The site on this AraC-like DNA-binding protein from Streptomyces zagrosensis posed a problem of mixed chemistry. Its helices displayed aromatic and aliphatic side chains among arginines, histidines and a glutamate, so a partner faced oily surface that is favorably buried right beside polar groups that are costly to remove from water.

The target had this sequence: MSIRRLTTGFRALYGASVMEFHRRRCLDRAATLLVETDWPVSRIGHEVGYASPSNFGYAFRRDRGTTPVRFRRAHS

The starting design was a 78-residue minibinder: MEEEEEKFDFTLDELFDTVKKLAREIGFVPYRGDVELQVDFFRELLSAMKPFLGPRLVISEETEEELFRKIREWLESQ

Backbone model:
Amino acid sequence: MSIRRLTTGFRALYGASVMEFHRRRCLDRAATLLVETDWPVSRIGHEVGYASPSNFGYAFRRDRGTTPVRFRRAHS
Amino acid sequence: MEEEEEKFDFTLDELFDTVKKLAREIGFVPYRGDVELQVDFFRELLSAMKPFLGPRLVISEETEEELFRKIREWLESQ
């Protein structure tokens, strides 16, 4: 079996699962940074792979039920 | 071509290129930021792809270590 055949079958079976695990780890890392650093929220978003502060804020709120700013205040 | 026992001829460079292509196909885009978080993504990716390699294509521990060294260097160059 060639490695190139992996691309099609793998994406169909496992691609979304691997990306979802990564997204959750990114947001978990962001939560750690919010508590452990004084970095601006936008910088934390970029650190974990969000090019847009708005996309980071939206993703974080959907994952954690609260905004990054509010999360930091609750844990500082 | 290649299901044979002795068909273990993917080079480290070919494996590295394939892993990068798979990552892009499932939506991962490398970025300047937490390198170890991105390396962890690739560990999960490799683990998920191993069942598709078949019994004759075995990735040794040494090859995995070199693969992840190349991945880390590539991510650090972003």

All structures and outcomes described here were predicted by a model, and none came from an experiment.

In the starting complex, binder residues L22 and I26 on helix 1 and L45, A48, M49 and F52 on helix 2 gathered around target F10. Binder F41 and L37 continued the nonpolar surface toward target H22 and C26. In the loop between the helices, binder D34 formed a salt bridge with target R29 and backbone hydrogen bonds with target E47. A script chose the changes, and each variant was compared with the baseline, the best design up to that point.

## Variant 1: positions 25 and 49

With E25->D and M49->L, the binder was predicted to bind much more tightly. On helix 1, E25 had rested against target T7, whereas the shorter aspartate made a backbone hydrogen bond with target R11. On helix 2, leucine kept methionine's contact with target F10. Leucine is less flexible and may have cost less to order there, although the effects of the two changes could not be separated. Binder F8, K21 and E44 also gained contacts with target L6, R4 and V18, respectively. This variant became the baseline.

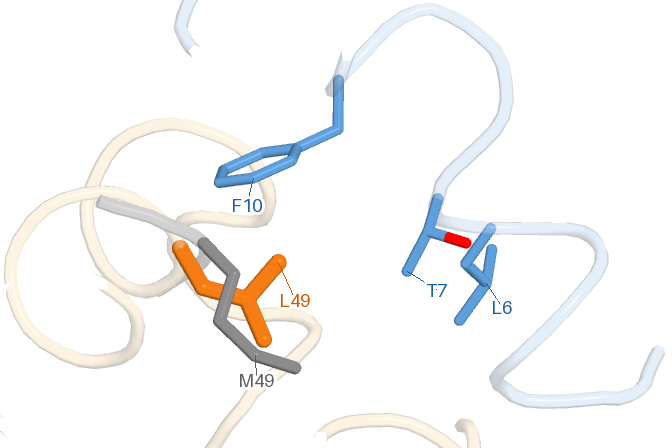
M49->L beside target L6, T7 and F10, with the old side chain in gray, the new one in orange and target residues in blue. Here and below, any dashes link polar atoms that lie close in one sampled model; a bond that most other predictions lack is treated as absent in the text.

## Variant 2: positions 40 and 49

Computed binding went down sharply with D40->E and L49->I, both on helix 2. Binder D40 had formed a salt bridge with target R25, which the longer glutamate only grazed. Isoleucine still met target F10, but it branches next to the backbone and may have fitted the helix less comfortably. Either the lost ion pair or the altered shape could have been responsible, and neither change was kept.

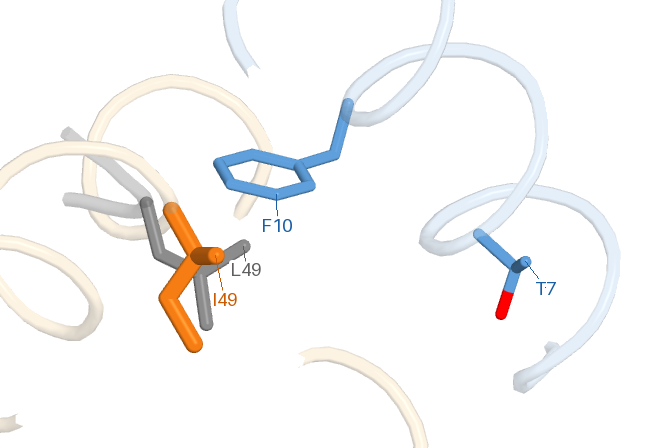
L49->I with target T7 and F10.

## Variant 3: positions 33 and 49

The pair G33->R and L49->G was expected to hurt binding badly. In the baseline, binder loop residue G33 had brushed target E47 and L49 had lain against target F10. The variant could not be placed reliably on the target, so its contacts were unknown. Glycine at 49 removed a nonpolar side chain and probably loosened helix 2, while arginine at 33 may have restricted the loop. The baseline stood.

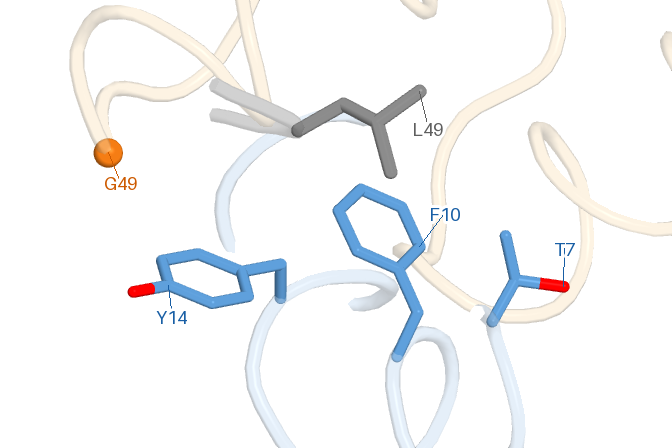
L49->G near target T7, F10 and Y14, with the variant superimposed on the earlier design's pose.

## Variant 4: positions 14 and 26

Together, E14->S and I26->V on helix 1 were predicted to diminish binding greatly. Serine gave up only a marginal contact with target I3. Binder I26 had spanned target R11, G15, V18 and M19; valine kept G15 and M19 and met target F10, but no longer reached R11 or V18. Binder T18 also parted from target I3. The extra carbon of isoleucine plausibly helped to fill this surface, and the variant was set aside.

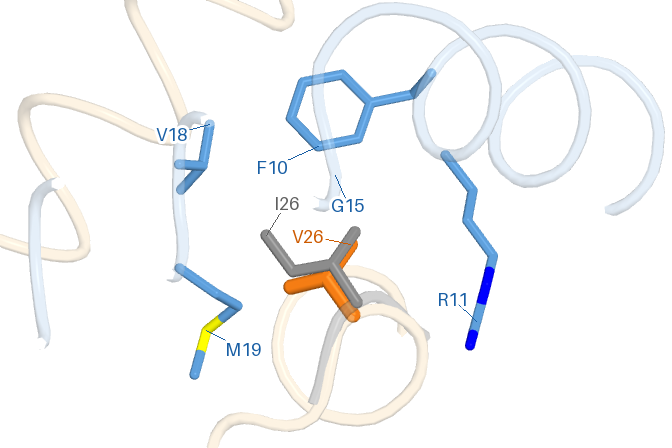
I26->V among target F10, R11, G15, V18 and M19.

## Variant 5: positions 34 and 49

A binder carrying D34->N and L49->G was predicted to bind far more weakly and was discarded. No dependable arrangement of the complex emerged. Asparagine lacked the charge that had paired binder D34 with target R29, and glycine had no side chain to offer target F10. Glycine at 49 had now appeared in two large losses, which cast suspicion on it without clearing asparagine.

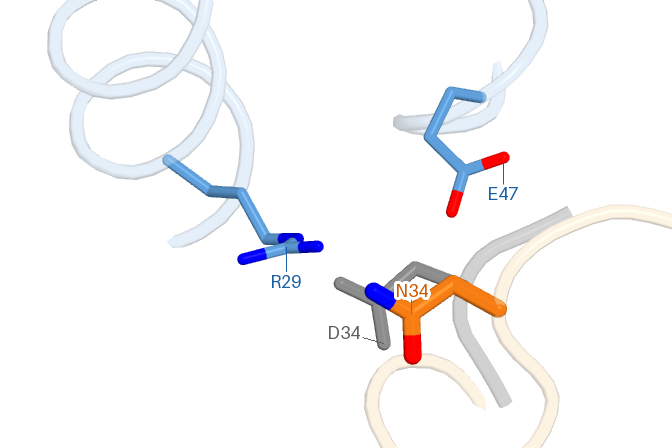
D34->N with target R29 and E47.

## Variant 6: positions 34 and 57

The combination of D34->Y and L57->M was computed to be strongly unfavorable. Tyrosine preserved the backbone hydrogen bonds with target E47 and leaned on target R29, but its neutral ring could not replace the salt bridge. Binder loop residue 57 lost only a faint contact with target I3, so position 34 seemed the likelier cause. The baseline was unchanged.

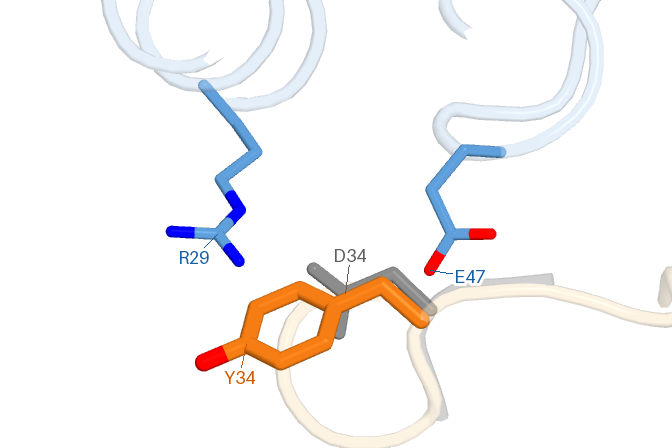
D34->Y beside target R29 and E47.

## Variant 7: positions 34 and 48

With D34->H and A48->Q, computed binding went down. Histidine retained the backbone bonds to target E47 and exchanged the salt bridge with target R29 for a hydrogen bond, perhaps a partial substitute. On helix 2, glutamine kept alanine's contacts with target F10 and Y14 and added target V18, but it brought a polar amide onto a largely nonpolar patch. Neither change was carried forward.

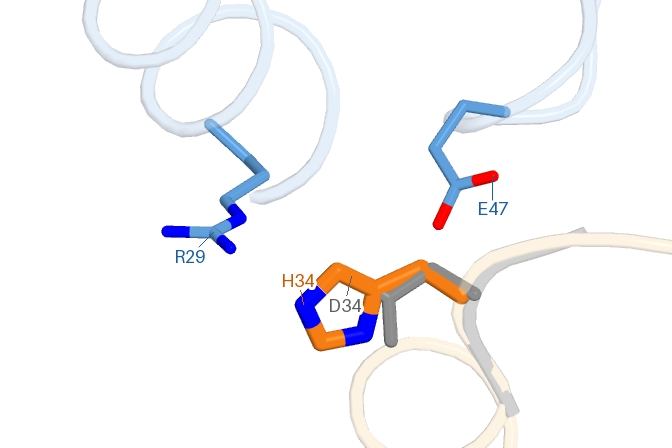
D34->H next to target R29 and E47.

## Variant 8: positions 25 and 34

The changes D25->E and D34->N were expected to hurt binding severely, and both were dropped. The first restored the starting glutamate where aspartate had made a backbone hydrogen bond with target R11, and the second neutralized the partner of target R29. The binder's placement was too uncertain for contacts to explain the result. Since binder L49 was intact this time, the loss added to the evidence against asparagine at 34.

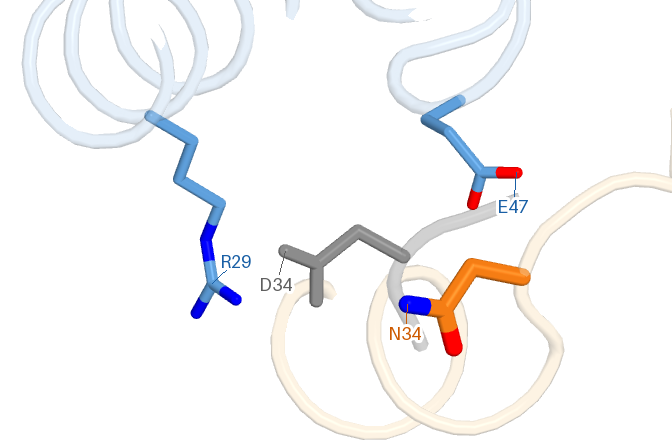
D34->N shown against target R29 and E47.

## Variant 9: positions 25 and 52

After D25->N and F52->W, the design was predicted to bind more weakly. Asparagine lay against target T7 and R11 without the earlier backbone hydrogen bond. On helix 2, tryptophan covered target G9, F10, L13 and Y14 as phenylalanine had, and traded target T7 for L6, which binder F8 no longer touched. The larger ring may have been an awkward fit, or the lost hydrogen bond may have mattered. The baseline remained in place.

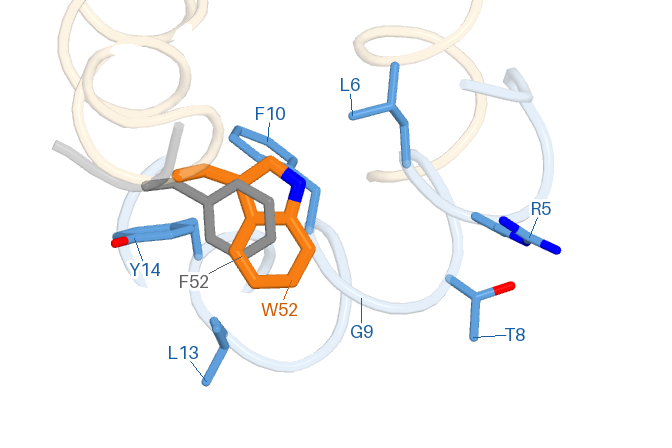
F52->W with target residues including L6, G9, F10, L13 and Y14.

## Variant 10: positions 14 and 34

Introducing E14->I and D34->E was predicted to diminish binding by a wide margin. Binder position 14 stayed at the fringe of target I3. Glutamate at 34 kept the salt bridge with target R29 but lost the hydrogen bond joining its own backbone to that of target E47, and binder L37 separated from target V48. Charge alone thus appeared insufficient, possibly because the added methylene displaced the loop. The variant was not retained.

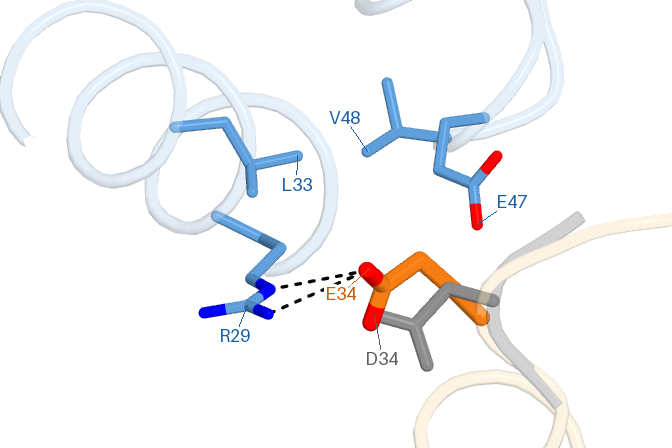
D34->E amid target R29, L33, E47 and V48.

## Variant 11: positions 31 and 34

Computed binding went down steeply with the loop changes Y31->T and D34->N. Binder Y31 had covered target V48 and G49, whereas the small threonine scarcely reached G49. Asparagine held the backbone-to-backbone bond with target E47 but lost the salt bridge with target R29, the converse of glutamate's behavior. This suggested that position 34 needed both the length and the charge of aspartate, though the missing tyrosine ring may have contributed. The baseline held.

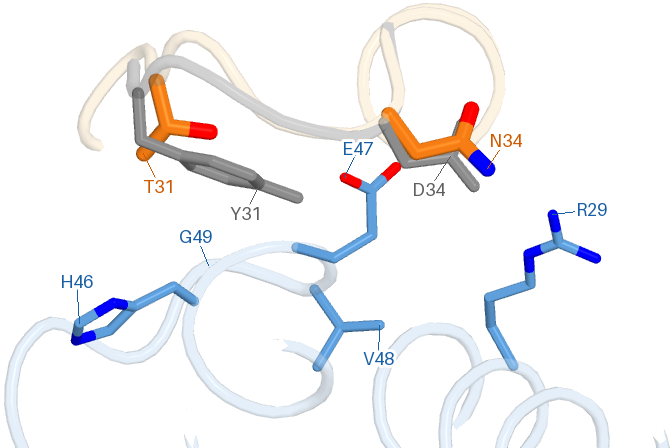
D34->N and Y31->T with target R29, H46, E47, V48 and G49.

## Variant 12: positions 21 and 51

Together, K21->E and P51->D were predicted to boost binding. On helix 1, K21 had lain against target R4, putting like charges side by side; glutamate left that contact and only skimmed target T7. On helix 2, proline had made no lasting contact, whereas aspartate rested on target Y14 and hydrogen-bonded to it. Binder D25 also gained a salt bridge with target R11, and binder I26 reached target F10. Reduced repulsion, the new polar bonds and a more regular helix without proline were all plausible contributors. Both changes entered the new baseline.

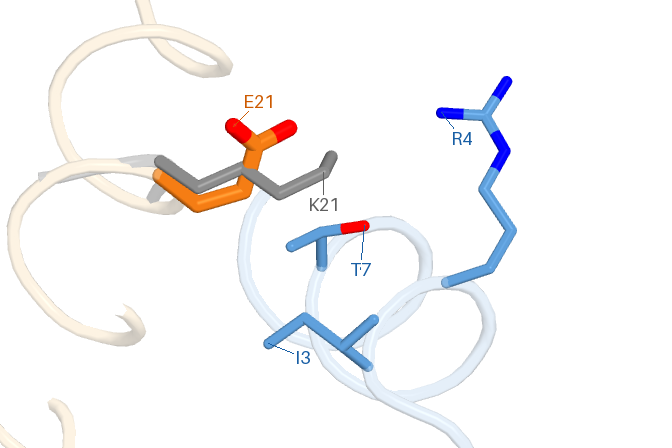
K21->E near target I3, R4 and T7.

## Variant 13: positions 44 and 49

The helix 2 changes E44->D and L49->F left computed binding about the same. Aspartate stayed on target F21, left target V18 and formed a salt bridge with target R25, but binder D40 lost its own bridge to that arginine, so one ion pair seemed simply to replace another. Phenylalanine kept target F10 and reached target L6, while binder L53 lost that contact. Position 49 apparently had room for a ring, but the baseline was kept.

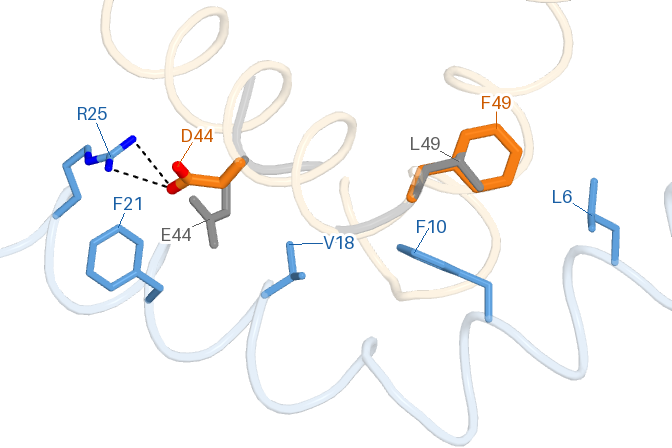
E44->D and L49->F with target L6, F10, V18, F21 and R25.

## Variant 14: positions 5 and 51

The pair E5->K and D51->E was computed to be roughly neutral and was not adopted. Binder loop position 5 had no persistent contact with the target under either charge. Glutamate at 51 still lay against target Y14 but made no hydrogen bond, which suggested that this bond was not the main source of the gain in variant 12.

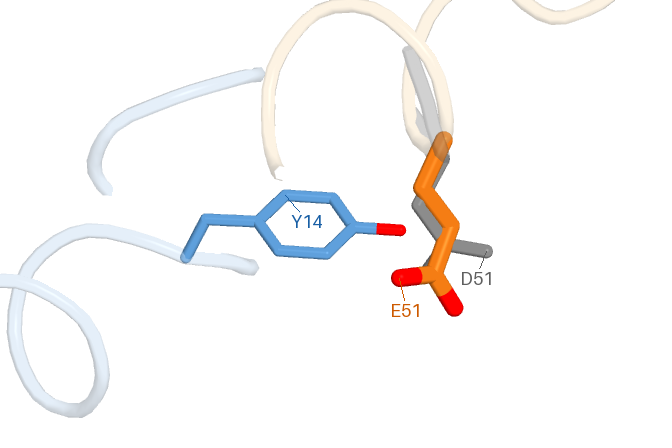
D51->E beside target Y14.

## Variant 15: positions 31 and 52

With Y31->H and F52->Y, the binder was predicted to bind about as tightly as the baseline, which stayed. Histidine covered target V48 and G49 just as tyrosine had. At 52, tyrosine preserved the contacts with target L6, G9, F10, L13 and Y14. Both positions seemed to accept a similar flat ring, even with different polar atoms at its edge.

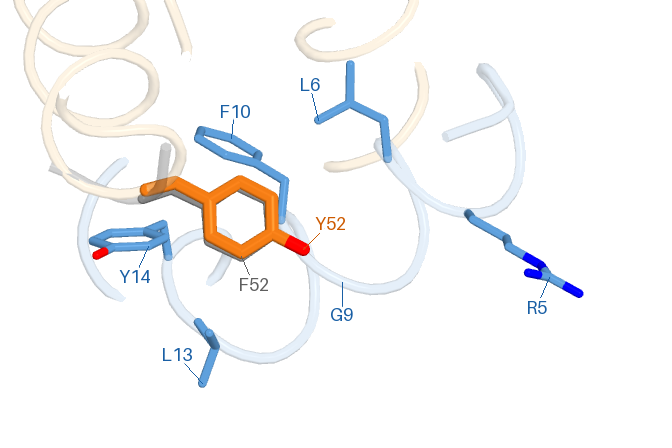
F52->Y among target R5, L6, G9, F10, L13 and Y14.

## Variant 16: positions 28 and 37

Combining F28->M with L37->F was computed to be highly unfavorable. In the loop, methionine kept little of phenylalanine's contact with target H22. On helix 2, the new ring at 37 remained on target R25, C26 and R29 and gained a backbone hydrogen bond with R25, but lost target V48. The whole binder shifted: its L22 left target T7 and F10, and its D25 lost the salt bridge with target R11. A ring too bulky for leucine's place could have caused this movement, though its effect was not isolated. Both changes were rejected.

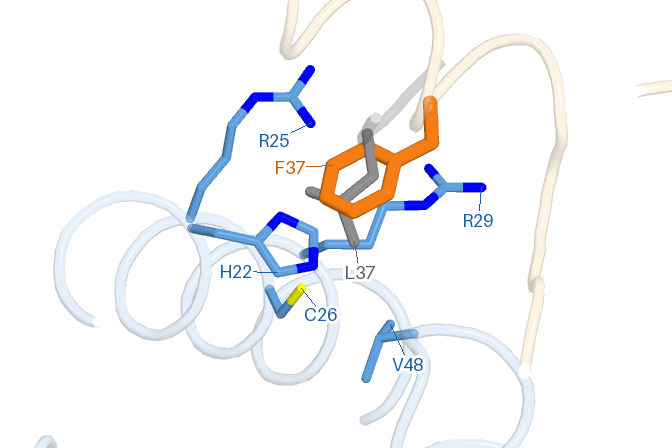
L37->F with target H22, R25, C26, R29 and V48.

## Variant 17: positions 8 and 44

The changes F8->I and E44->P were expected to hurt binding. Binder loop residue F8 had touched target M1, while isoleucine found no stable partner. Proline at 44 kept target F21 but lost target V18. Aspartate had lost the same contact with no net cost, so proline's tendency to disrupt a helix, or the loss of the ring at 8, was a likelier explanation. The baseline carried on unaltered.

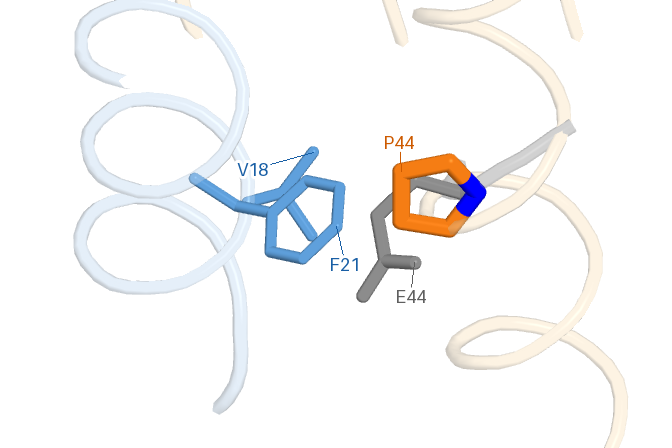
E44->P next to target V18 and F21.

## Variant 18: positions 25 and 44

Computed binding hardly moved with D25->S and E44->A, and neither was kept. Serine gave up the salt bridge with target R11 and made only glancing contact with it and target T7. That bridge therefore seemed to add little, unless the other change offset its loss. Alanine, like proline, touched only target F21, but it suits a helix well, consistent with a backbone cost for proline.

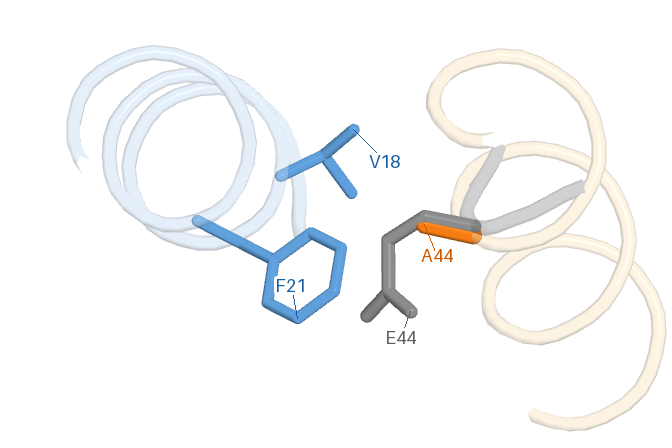
E44->A with target V18 and F21.

## Variant 19: positions 5 and 52

A design bearing E5->Y and F52->V was predicted to bind more weakly. Binder position 5 again made no sustained contact. Valine at 52 retained target F10 and Y14 but fell short of target L6, G9 and L13. Nearby, binder L49 lost target F10 and binder L45 lost target V18, so the ring may have helped to seat helix 2 as well as cover its own patch. The baseline was retained.

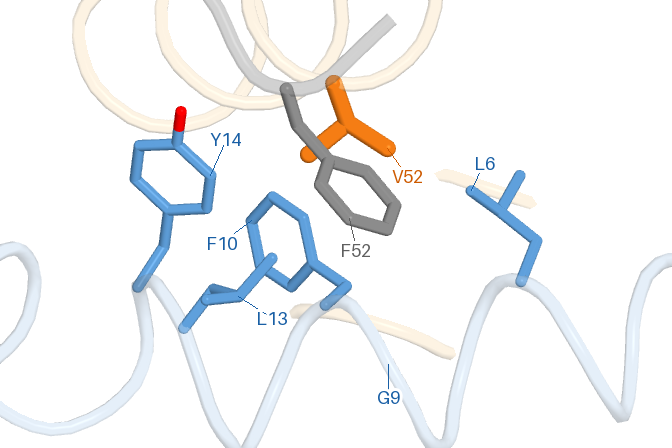
F52->V beside target L6, G9, F10, L13 and Y14.

## What the target asked of a binder

The best design overall was variant 12, which carried K21->E, E25->D, M49->L and P51->D. It was predicted to bind much more tightly than the starting design, and its interface was modelled with confidence.

Its sequence was: MEEEEEKFDFTLDELFDTVKELARDIGFVPYRGDVELQVDFFRELLSALKDFLGPRLVISEETEEELFRKIREWLESQ

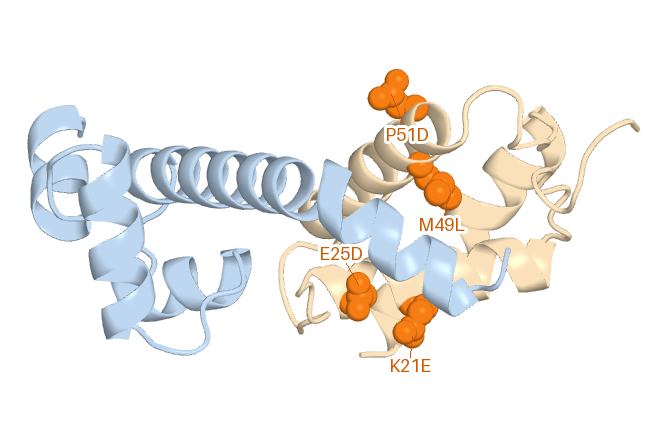
The whole final complex, with the target in pale blue, the binder in pale orange and the side chains that differ from the start as orange spheres.

Because changes always came in pairs, the preferences of single positions remained inferences. The predictions favored a well-filled nonpolar face around target F10, with isoleucine at binder position 26, leucine or phenylalanine at 49, and phenylalanine or tyrosine at 52. Binder L22, F41 and L45 belonged to the same face but were never varied. Toward target R29, E47 and V48, the predictions favored leucine at binder position 37, rings at 28 and 31, and above all aspartate at 34, the only residue tried there that was seen to combine the salt bridge with the backbone-to-backbone bond.

The polar rim was more forgiving. Acidic residues at binder positions 21 and 51 were favored as a pair, while serine at 25 and aspartate or alanine at 44 were tolerated. The predictions argued against replacing binder D34, lengthening D40, shrinking 26 or 52, enlarging 37 or 48, and placing tryptophan at 52, glycine or isoleucine at 49, or proline at 44.